Changing a nanobody against an NTF2 family protein

Target, a nuclear transport factor 2 family protein from Gammaproteobacteria: MSIESNLNMANQFLARLGSGEAPETIAQMFSADLDWIIPGEAGVLPWVGHQTGRSAIINFLRESSHMIERVGLDVHEVLASDNRAIIFGELASRVVSTGKTIETAYAIVLTIADDQITRFLMLEDSLATAIAARAD

Starting nanobody, numbered sequentially along the chain: EVQLLESGGGLVQPGGSLRLSCAASGRTFGIYSMAWFRQAPGKERELVSEIKFDGSTNYADSVKGRFTISRDNSKNTLYLQMNSLKPEDTAVYYCNAKDGLWRPPKEYWGQGTLVTVSS

Folding the sequences together gives this model.
């Protein structure tokens, strides 16, 4: 029922991300009043913090496409409940401006209602992100 | 990581049909682009058909209209329905999965299943 559809939503998000679909196409999976949260040091990278609206995912995809180089997003497991999906694993990305690498475990918590993602919470090592993003 | 296991190969007469299956182990089958490749004796491995996560498909010209690729994400299984088989379809058929979340994309291969089309 909603558990299987929520698993499919998370898998579709990952597949679209991996295929390099346009930000506007990926954003259609998200609600217009999306709650976007990536905890961490303000000002380190433009997508870190709390944002509202579908523009948060669009801006993330656009800005990250030239500010970081993905090495990989390893998916260990996708879990779901009636109103959430959780993707967890490990990722590595290189920050273009510094040449430093972010390596971190992560969990992406998606809140889902009415076949749309209404909340995006990404938990990761914010210190690793801040260190990699700083110029020395 | 995914492990792929093909089945359904065998000996068939020209004009016959076979259905290949590829069972995938892994929790993230739905994120992969899946494909069938084949390699005939003394030839290079070639793409036969591809099916993306969204269900869109692509076929080599030599099999178009005769072969049908499909996937069942609930069963973690990829299929190839092969109709109107010809002797030139004789090859080892390989299942392939591509994970685009890596740079470069990670590819996974099965061990292959032999298809022989012969009278």
């Amino acid at each position: 029922m909603s558990i299987e559809s929520n698993l499919n939503m998370a898998n579709q998000f990952l597949a679209r991300l991996g295929s390099g679909e346009a930000p506007e196409t990926i954003a259609q999976m998200f609600s217009a009043d999306l709650d976007w949260i990536i905890p961490g040091e303000a000002g380190v990278l433009p997508w870190v913090g709390h944002q509202t609206g579908r523009s948060a995912i669009i801006n993330f995809l656009r800005e990250s496409s030239h500010m970081i180089e993905r090495v990989g997003l390893d998916v260990h497991e996708v879990l779901a409940s009636d109103n959430r999906a959780i993707i967890f694993g490990e990722l590595a990305s290189r920050v273009v401006s510094t040449g430093k690498t972010i390596e971190t475990a992560y969990a992406i918590v998606l809140t889902i209602a009415d076949d749309q993602i209404t909340r995006f919470l990404m938990l990761e090592d914010s210190l690793a992100t801040a260190i990699a993003a700083r110029a020395d | 990581e995914v492990q792929l296991l093909e089945s359904g190969g065998g000996l068939v007469q020209p004009g016959g049909s076979l259905r290949l299956s590829c069972a995938a182990s892994g929790r993230t089958f739905g994120i992969y682009s899946m494909a069938w490749f084949r390699q005939a004796p003394g030839k290079e491995r070639e793409l036969v058909s591809e099916i993306k996560f969204d269900g869109s498909t692509n076929y080599a010209d030599s099999v178009k209209g005769r072969f049908t690729i499909s996937r069942d994400n609930s069963k973690n299984t990829l299929y190839l329905q092969m109709n109107s088989l010809k002797p030139e379809d004789t090859a080892v058929y390989y299942c392939n999965a591509k994970d685009g979340l890596w740079r470069p994309p990670k590819e996974y291969w099965g061990q292959g299943t032999l298809v022989t089309v012969s009278s």

The target site joins a helix carrying Asn11 to Ser19, the nearby Glu21, and strand residues from Arg70 to Leu79. The binder's CDR1 reaches both helix and strand, CDR2 lies against the helix, and CDR3 pairs backbone to backbone with the strand. All structures and binding outcomes here are computed, not measured.

Trial 1 makes W102Y in CDR3, where the binder's tryptophan rests on target Gly72 and Asp74. Predicted verdict: loss. No reliable pose emerges, so contacts cannot explain the result. The starting design remains the incumbent, the best so far.

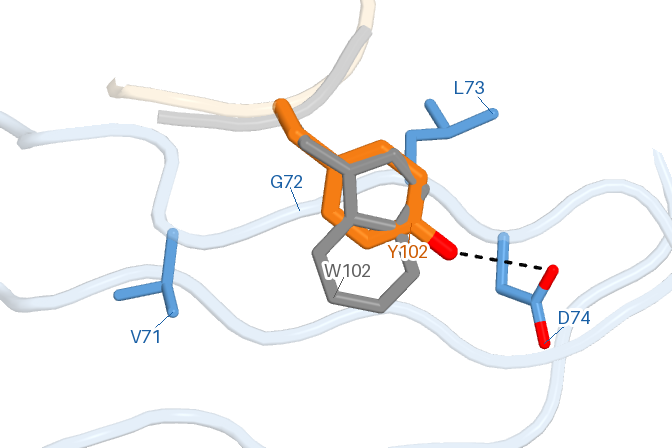
W102Y beside target Gly72 and Asp74, with the old side chain gray, the new one orange and the target blue. These views use one predicted model apiece and draw its polar contacts as dashes; the discussion ignores those that don't recur across predictions.

Trial 2 combines R27N, F53Y and G100Q. Binder Arg27 grazes target His76 and Glu77, Phe53 lies on Ala15, Arg16 and Ser19, and Gly100 brushes Gly18 and Arg70. The variant is predicted to bind more strongly than the incumbent, and all three changes carry forward. Asn27 hydrogen-bonds to target Asn11 and the Val78 backbone. Tyr53 keeps the ring's packing and adds hydrogen bonds to Gln12, Ser19 and Glu21, while Gln100 settles on Gly18. Binder Arg103 gains a bond to the Gly18 backbone, and Asp54 no longer sits near the like-charged Glu21. Better polar pairing probably helps, though no single change can take the credit.

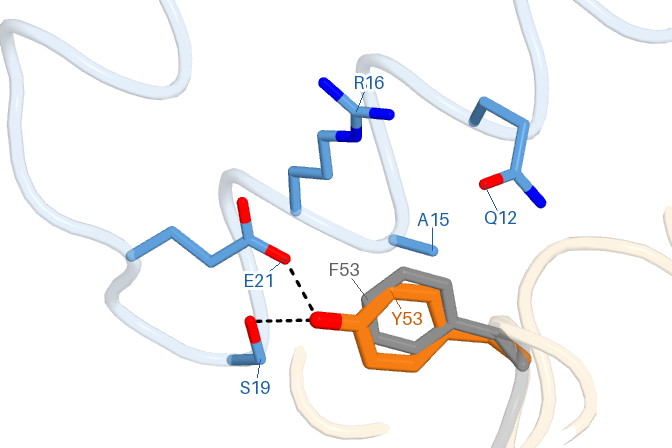
F53Y with target Gln12, Ala15, Arg16, Ser19 and Glu21.

Trial 3 applies N27H, Y53H and W102I, replacing two hydrogen-bonding residues and the ring over target Gly72 and Asp74. Modelled binding declines sharply. The complex is too uncertain to interpret, although histidine may lack the geometry for the earlier bonds.

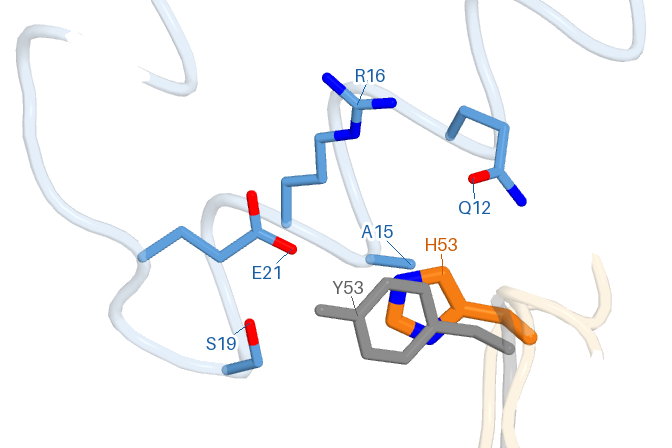
Y53H overlaid on the earlier pose, near target Ser19 and Glu21.

Trial 4 brings N27F, Y53F and R103I. Beside the bonds at 27 and 53, this involves binder Arg103, which bonds to target Gly18 and Val71 and leans on Arg70 despite their shared charge. Predicted verdict: large loss. No dependable pose results, plausibly because none of the new side chains can hydrogen-bond.

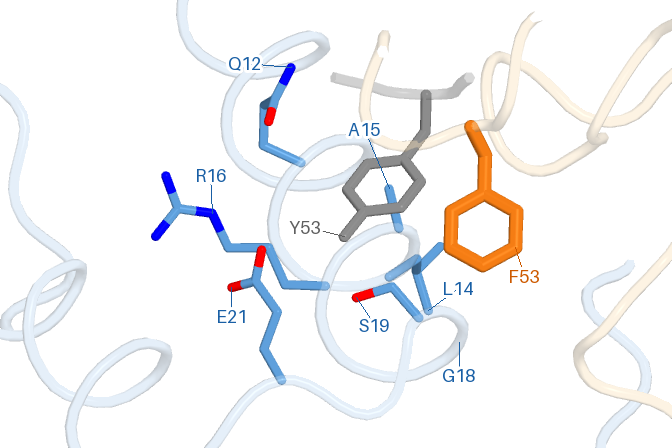
Y53F with target Ala15, Arg16, Ser19 and Glu21.

Trial 5 is W102Q alone, at the ring covering target Gly72 and Asp74. The variant is expected to bind more weakly than the incumbent. Glutamine hydrogen-bonds to Asp74 and the Leu73 backbone, but the packing goes, as do the bonds from binder Asn27 to Asn11 and from Arg103 to Gly18. Glycine leaves the strand exposed, and a broad ring probably covers it best.

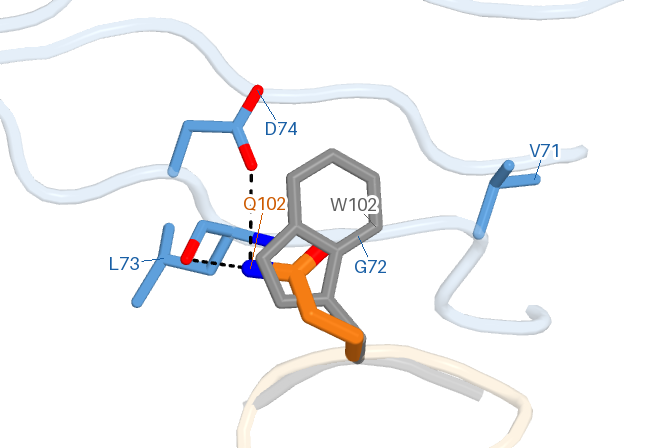
W102Q with target Gly72, Leu73 and Asp74.

Trial 6 joins G30A, I31T and L101Y. Binder Gly30 skims target Asn11, Gln12 and Ala15, and Ile31 touches Asn11 and Leu14. Leu101 nestles among Leu14, Leu17, Gly18 and Leu73, pairing backbones with Leu73. Predicted binding falls steeply. There is no trustworthy pose, but hydroxyls at 31 and 101 may suit this greasy patch poorly.

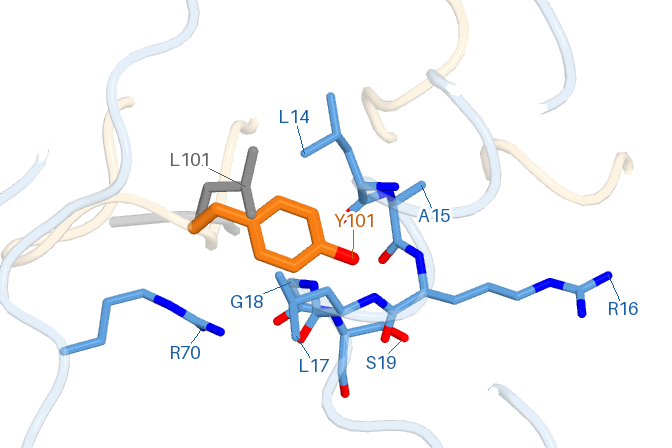
L101Y overlaid on the earlier pose, near target Leu14, Leu17 and Gly18.

Trial 7 tests Y53F, Q100G and W102Y, at the binder residues touching target Ser19 and Glu21, Gly18, and Gly72 and Asp74 respectively. Computed verdict: large loss. Phe53 still packs but makes no hydrogen bonds, and Arg103 loses its bond to Gly18. Gly100 bonds to Arg70 through its backbone, while Tyr102 covers the strand and bonds to Asp74. These additions apparently cannot offset what is lost along the helix.

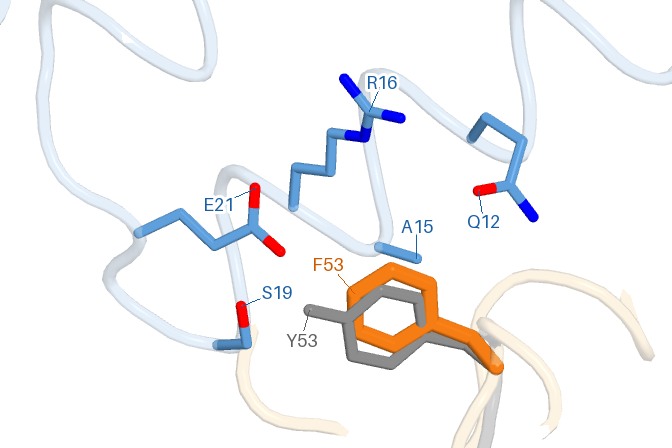
Y53F with target Gln12, Ala15, Arg16, Ser19 and Glu21.

Trial 8 makes Y53S, L101Q and R103W, replacing the ring on the target helix, the leucine beside Leu14 and Leu73, and the arginine bonded to Gly18. Binding is expected to be far weaker than the incumbent's. No convincing pose is found. Serine's short reach and a polar amide among leucines are both possible causes.

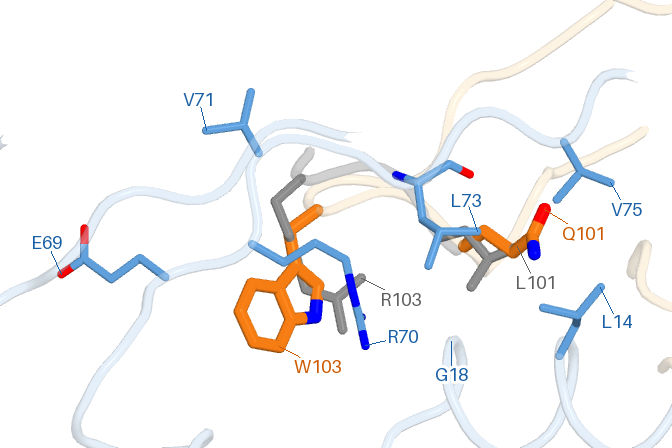
L101Q and R103W overlaid on the earlier pose, near target Leu14, Arg70 and Leu73.

Trial 9 introduces N27L, Y53P and R103F, where the binder's side chains bond to target Val78, Ser19 and Glu21, and Gly18. Modelled binding drops heavily, and the pose is unresolved. As in trial 4, these three positions all become nonpolar, and proline may also distort CDR2.

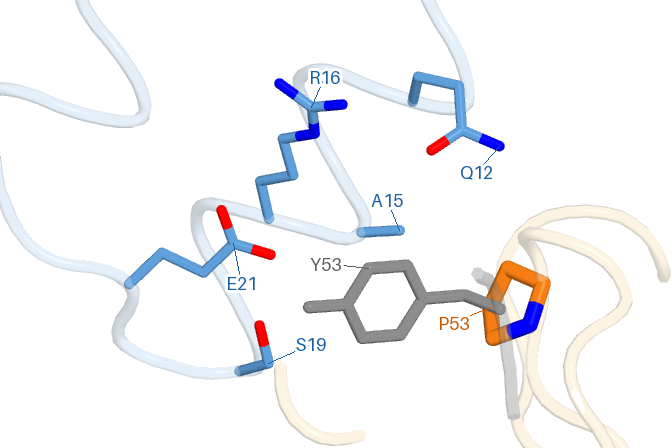
Y53P with target Ala15, Arg16, Ser19 and Glu21.

Trial 10 combines I31M, L101F and R103K. The first two positions share target Leu14, and the third contacts Gly18, Arg70 and Val71. Predicted verdict: loss. Met31 additionally reaches Val75 and Phe101 reaches Arg70, but the Leu73 backbone pairing disappears. Lys103 only grazes the strand, and Gln100 leaves Gly18. The bulkier ring may push CDR3 outward, though the lysine could also be responsible.

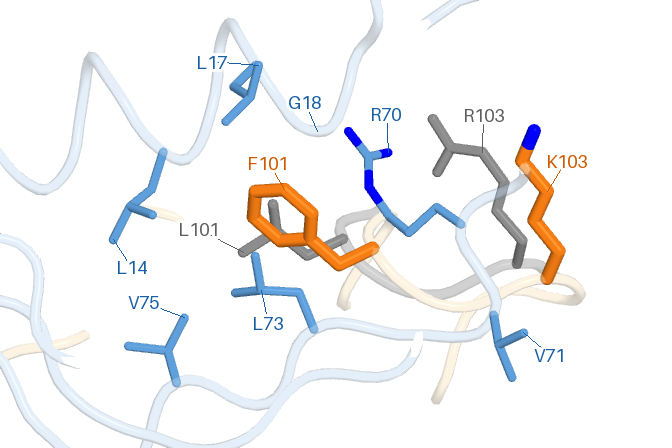
L101F and R103K with target Leu14, Arg70, Val71 and Leu73.

Trial 11 applies N27H, G30R and L101E, at the binder's link to target Asn11 and Val78, its glycine near Gln12, and its leucine against Leu14 and Leu73. The variant is expected to bind much more weakly. Its placement is uncertain, but burying a carboxylate among leucines would likely be costly.

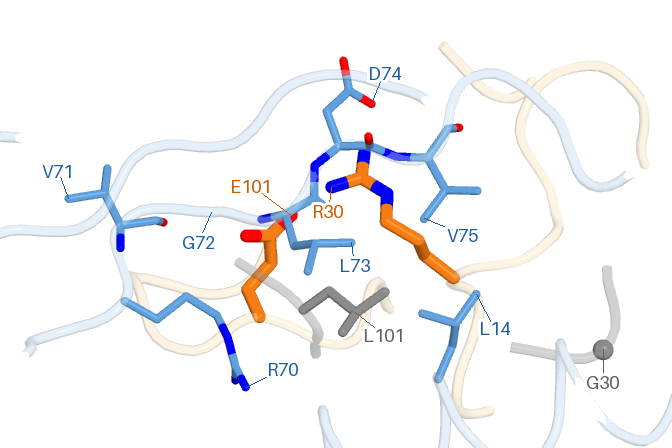
L101E and G30R overlaid on the earlier pose, with target Leu14, Leu73 and Val75.

Trial 12 brings I31V, L101T and R103E, replacing both binder residues on target Leu14 and the arginine beside Arg70. Predicted binding declines severely, with no credible pose. Glutamate could in principle complement Arg70, but any benefit may be outweighed by the smaller side chains at 31 and 101.

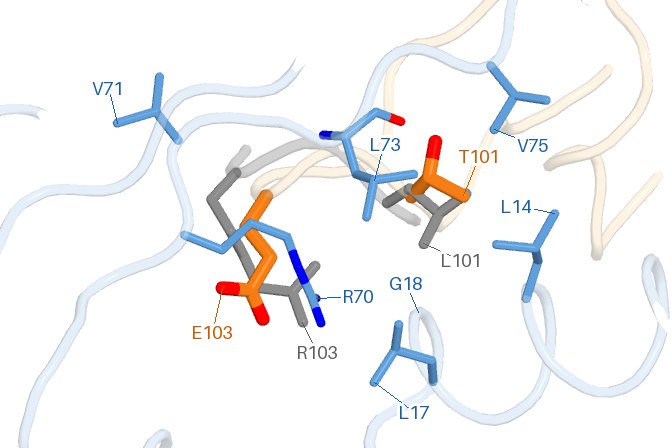
L101T and R103E overlaid on the earlier pose, near target Leu14, Arg70 and Leu73.

Trial 13 is L101A alone, trimming the side chain that meets target Leu14, Leu17, Gly18 and Leu73. Computed verdict: large loss. No reliable complex remains. Alanine can still make backbone bonds, so the leucine's nonpolar bulk appears to be an anchor in itself.

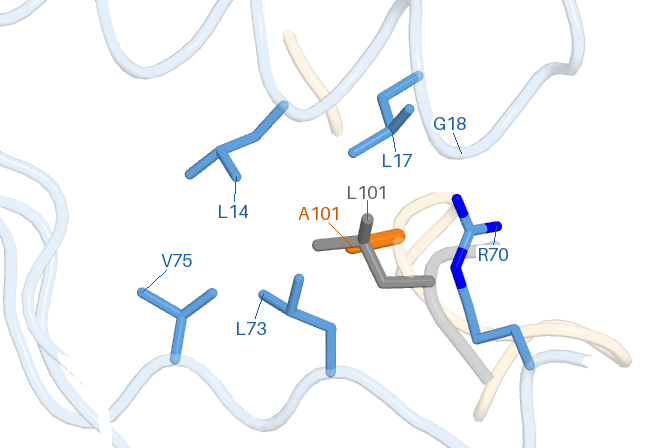
L101A overlaid on the earlier pose, among target Leu14, Leu17, Gly18 and Leu73.

Trial 14 joins G30F, Q100G and R103F. Binder Gly30 skims the helix, Gln100 rests on target Gly18, and Arg103 contacts Gly18, Arg70 and Val71. The variant is predicted to bind less well than the incumbent. Phe30 packs on Asn11, Gln12 and Ala15, yet Asn27 loses both hydrogen bonds and Ile31 leaves Asn11, suggesting that CDR1 is displaced. Gly100 hardly reaches Gly18, and Phe103 keeps only the Val71 backbone bond.

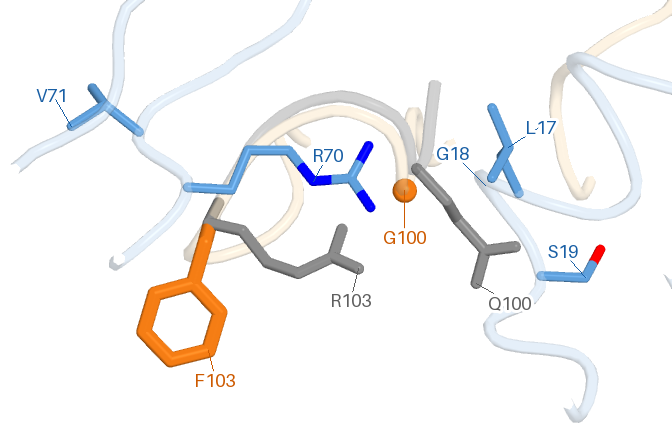
R103F and Q100G with target Gly18, Arg70 and Val71.

Trial 15 makes I31L, where the binder's isoleucine touches target Asn11 and Leu14. Predicted binding improves, and the change is kept. Leucine touches the same two residues, while binder Gly30 gains a backbone hydrogen bond to Gln12. Moving the side chain's branch away from the backbone may let CDR1 sit more comfortably on the helix.

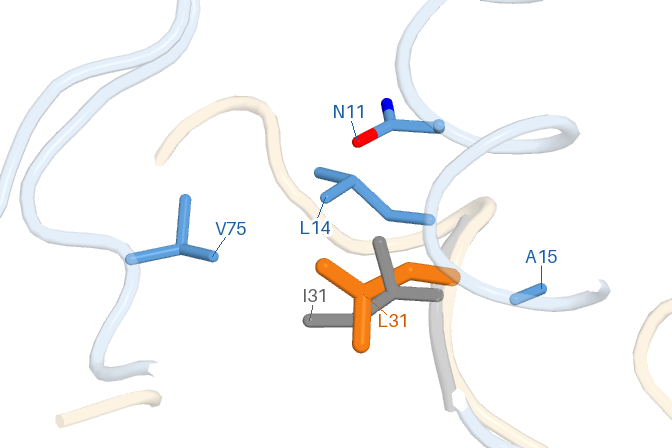
I31L with target Asn11, Leu14, Ala15 and Val75.

The best design carries R27N, I31L, F53Y and G100Q. It is predicted to bind far better than the start, with moderate confidence in the modelled interface.

Its sequence: EVQLLESGGGLVQPGGSLRLSCAASGNTFGLYSMAWFRQAPGKERELVSEIKYDGSTNYADSVKGRFTISRDNSKNTLYLQMNSLKPEDTAVYYCNAKDQLWRPPKEYWGQGTLVTVSS

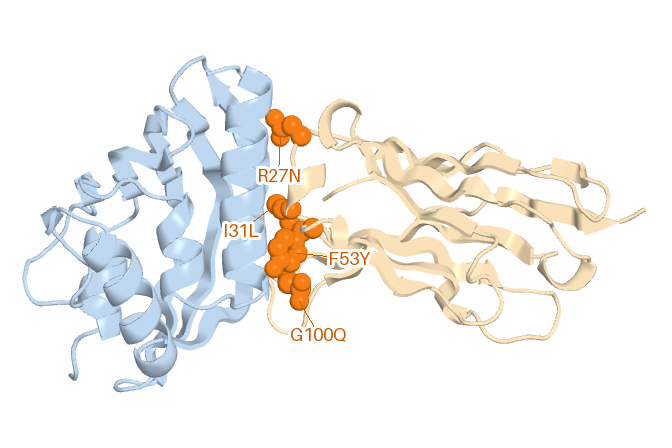
The final complex, with the target pale blue, the binder pale orange and the changed side chains as orange spheres.

The predictions favor a nonpolar center, with binder Leu101 between target Leu14, Leu17 and Leu73, Leu31 against Leu14, and a broad Trp102 over Gly72 and Asp74. Single changes support these three choices. Evidence for the surrounding positions comes only from combined changes. It favors Asn27 bonding to Asn11 and Val78, a small Gly30, Tyr53 offering a hydroxyl to Ser19 and Glu21, Gln100 on Gly18, and Arg103 reaching the Gly18 backbone despite nearby Arg70. The models argue against a small or polar residue at 101, replacing the tryptophan at 102, making the polar rim nonpolar, and trading CDR3's backbone pairing with Val71 and Leu73 for extra side-chain contact.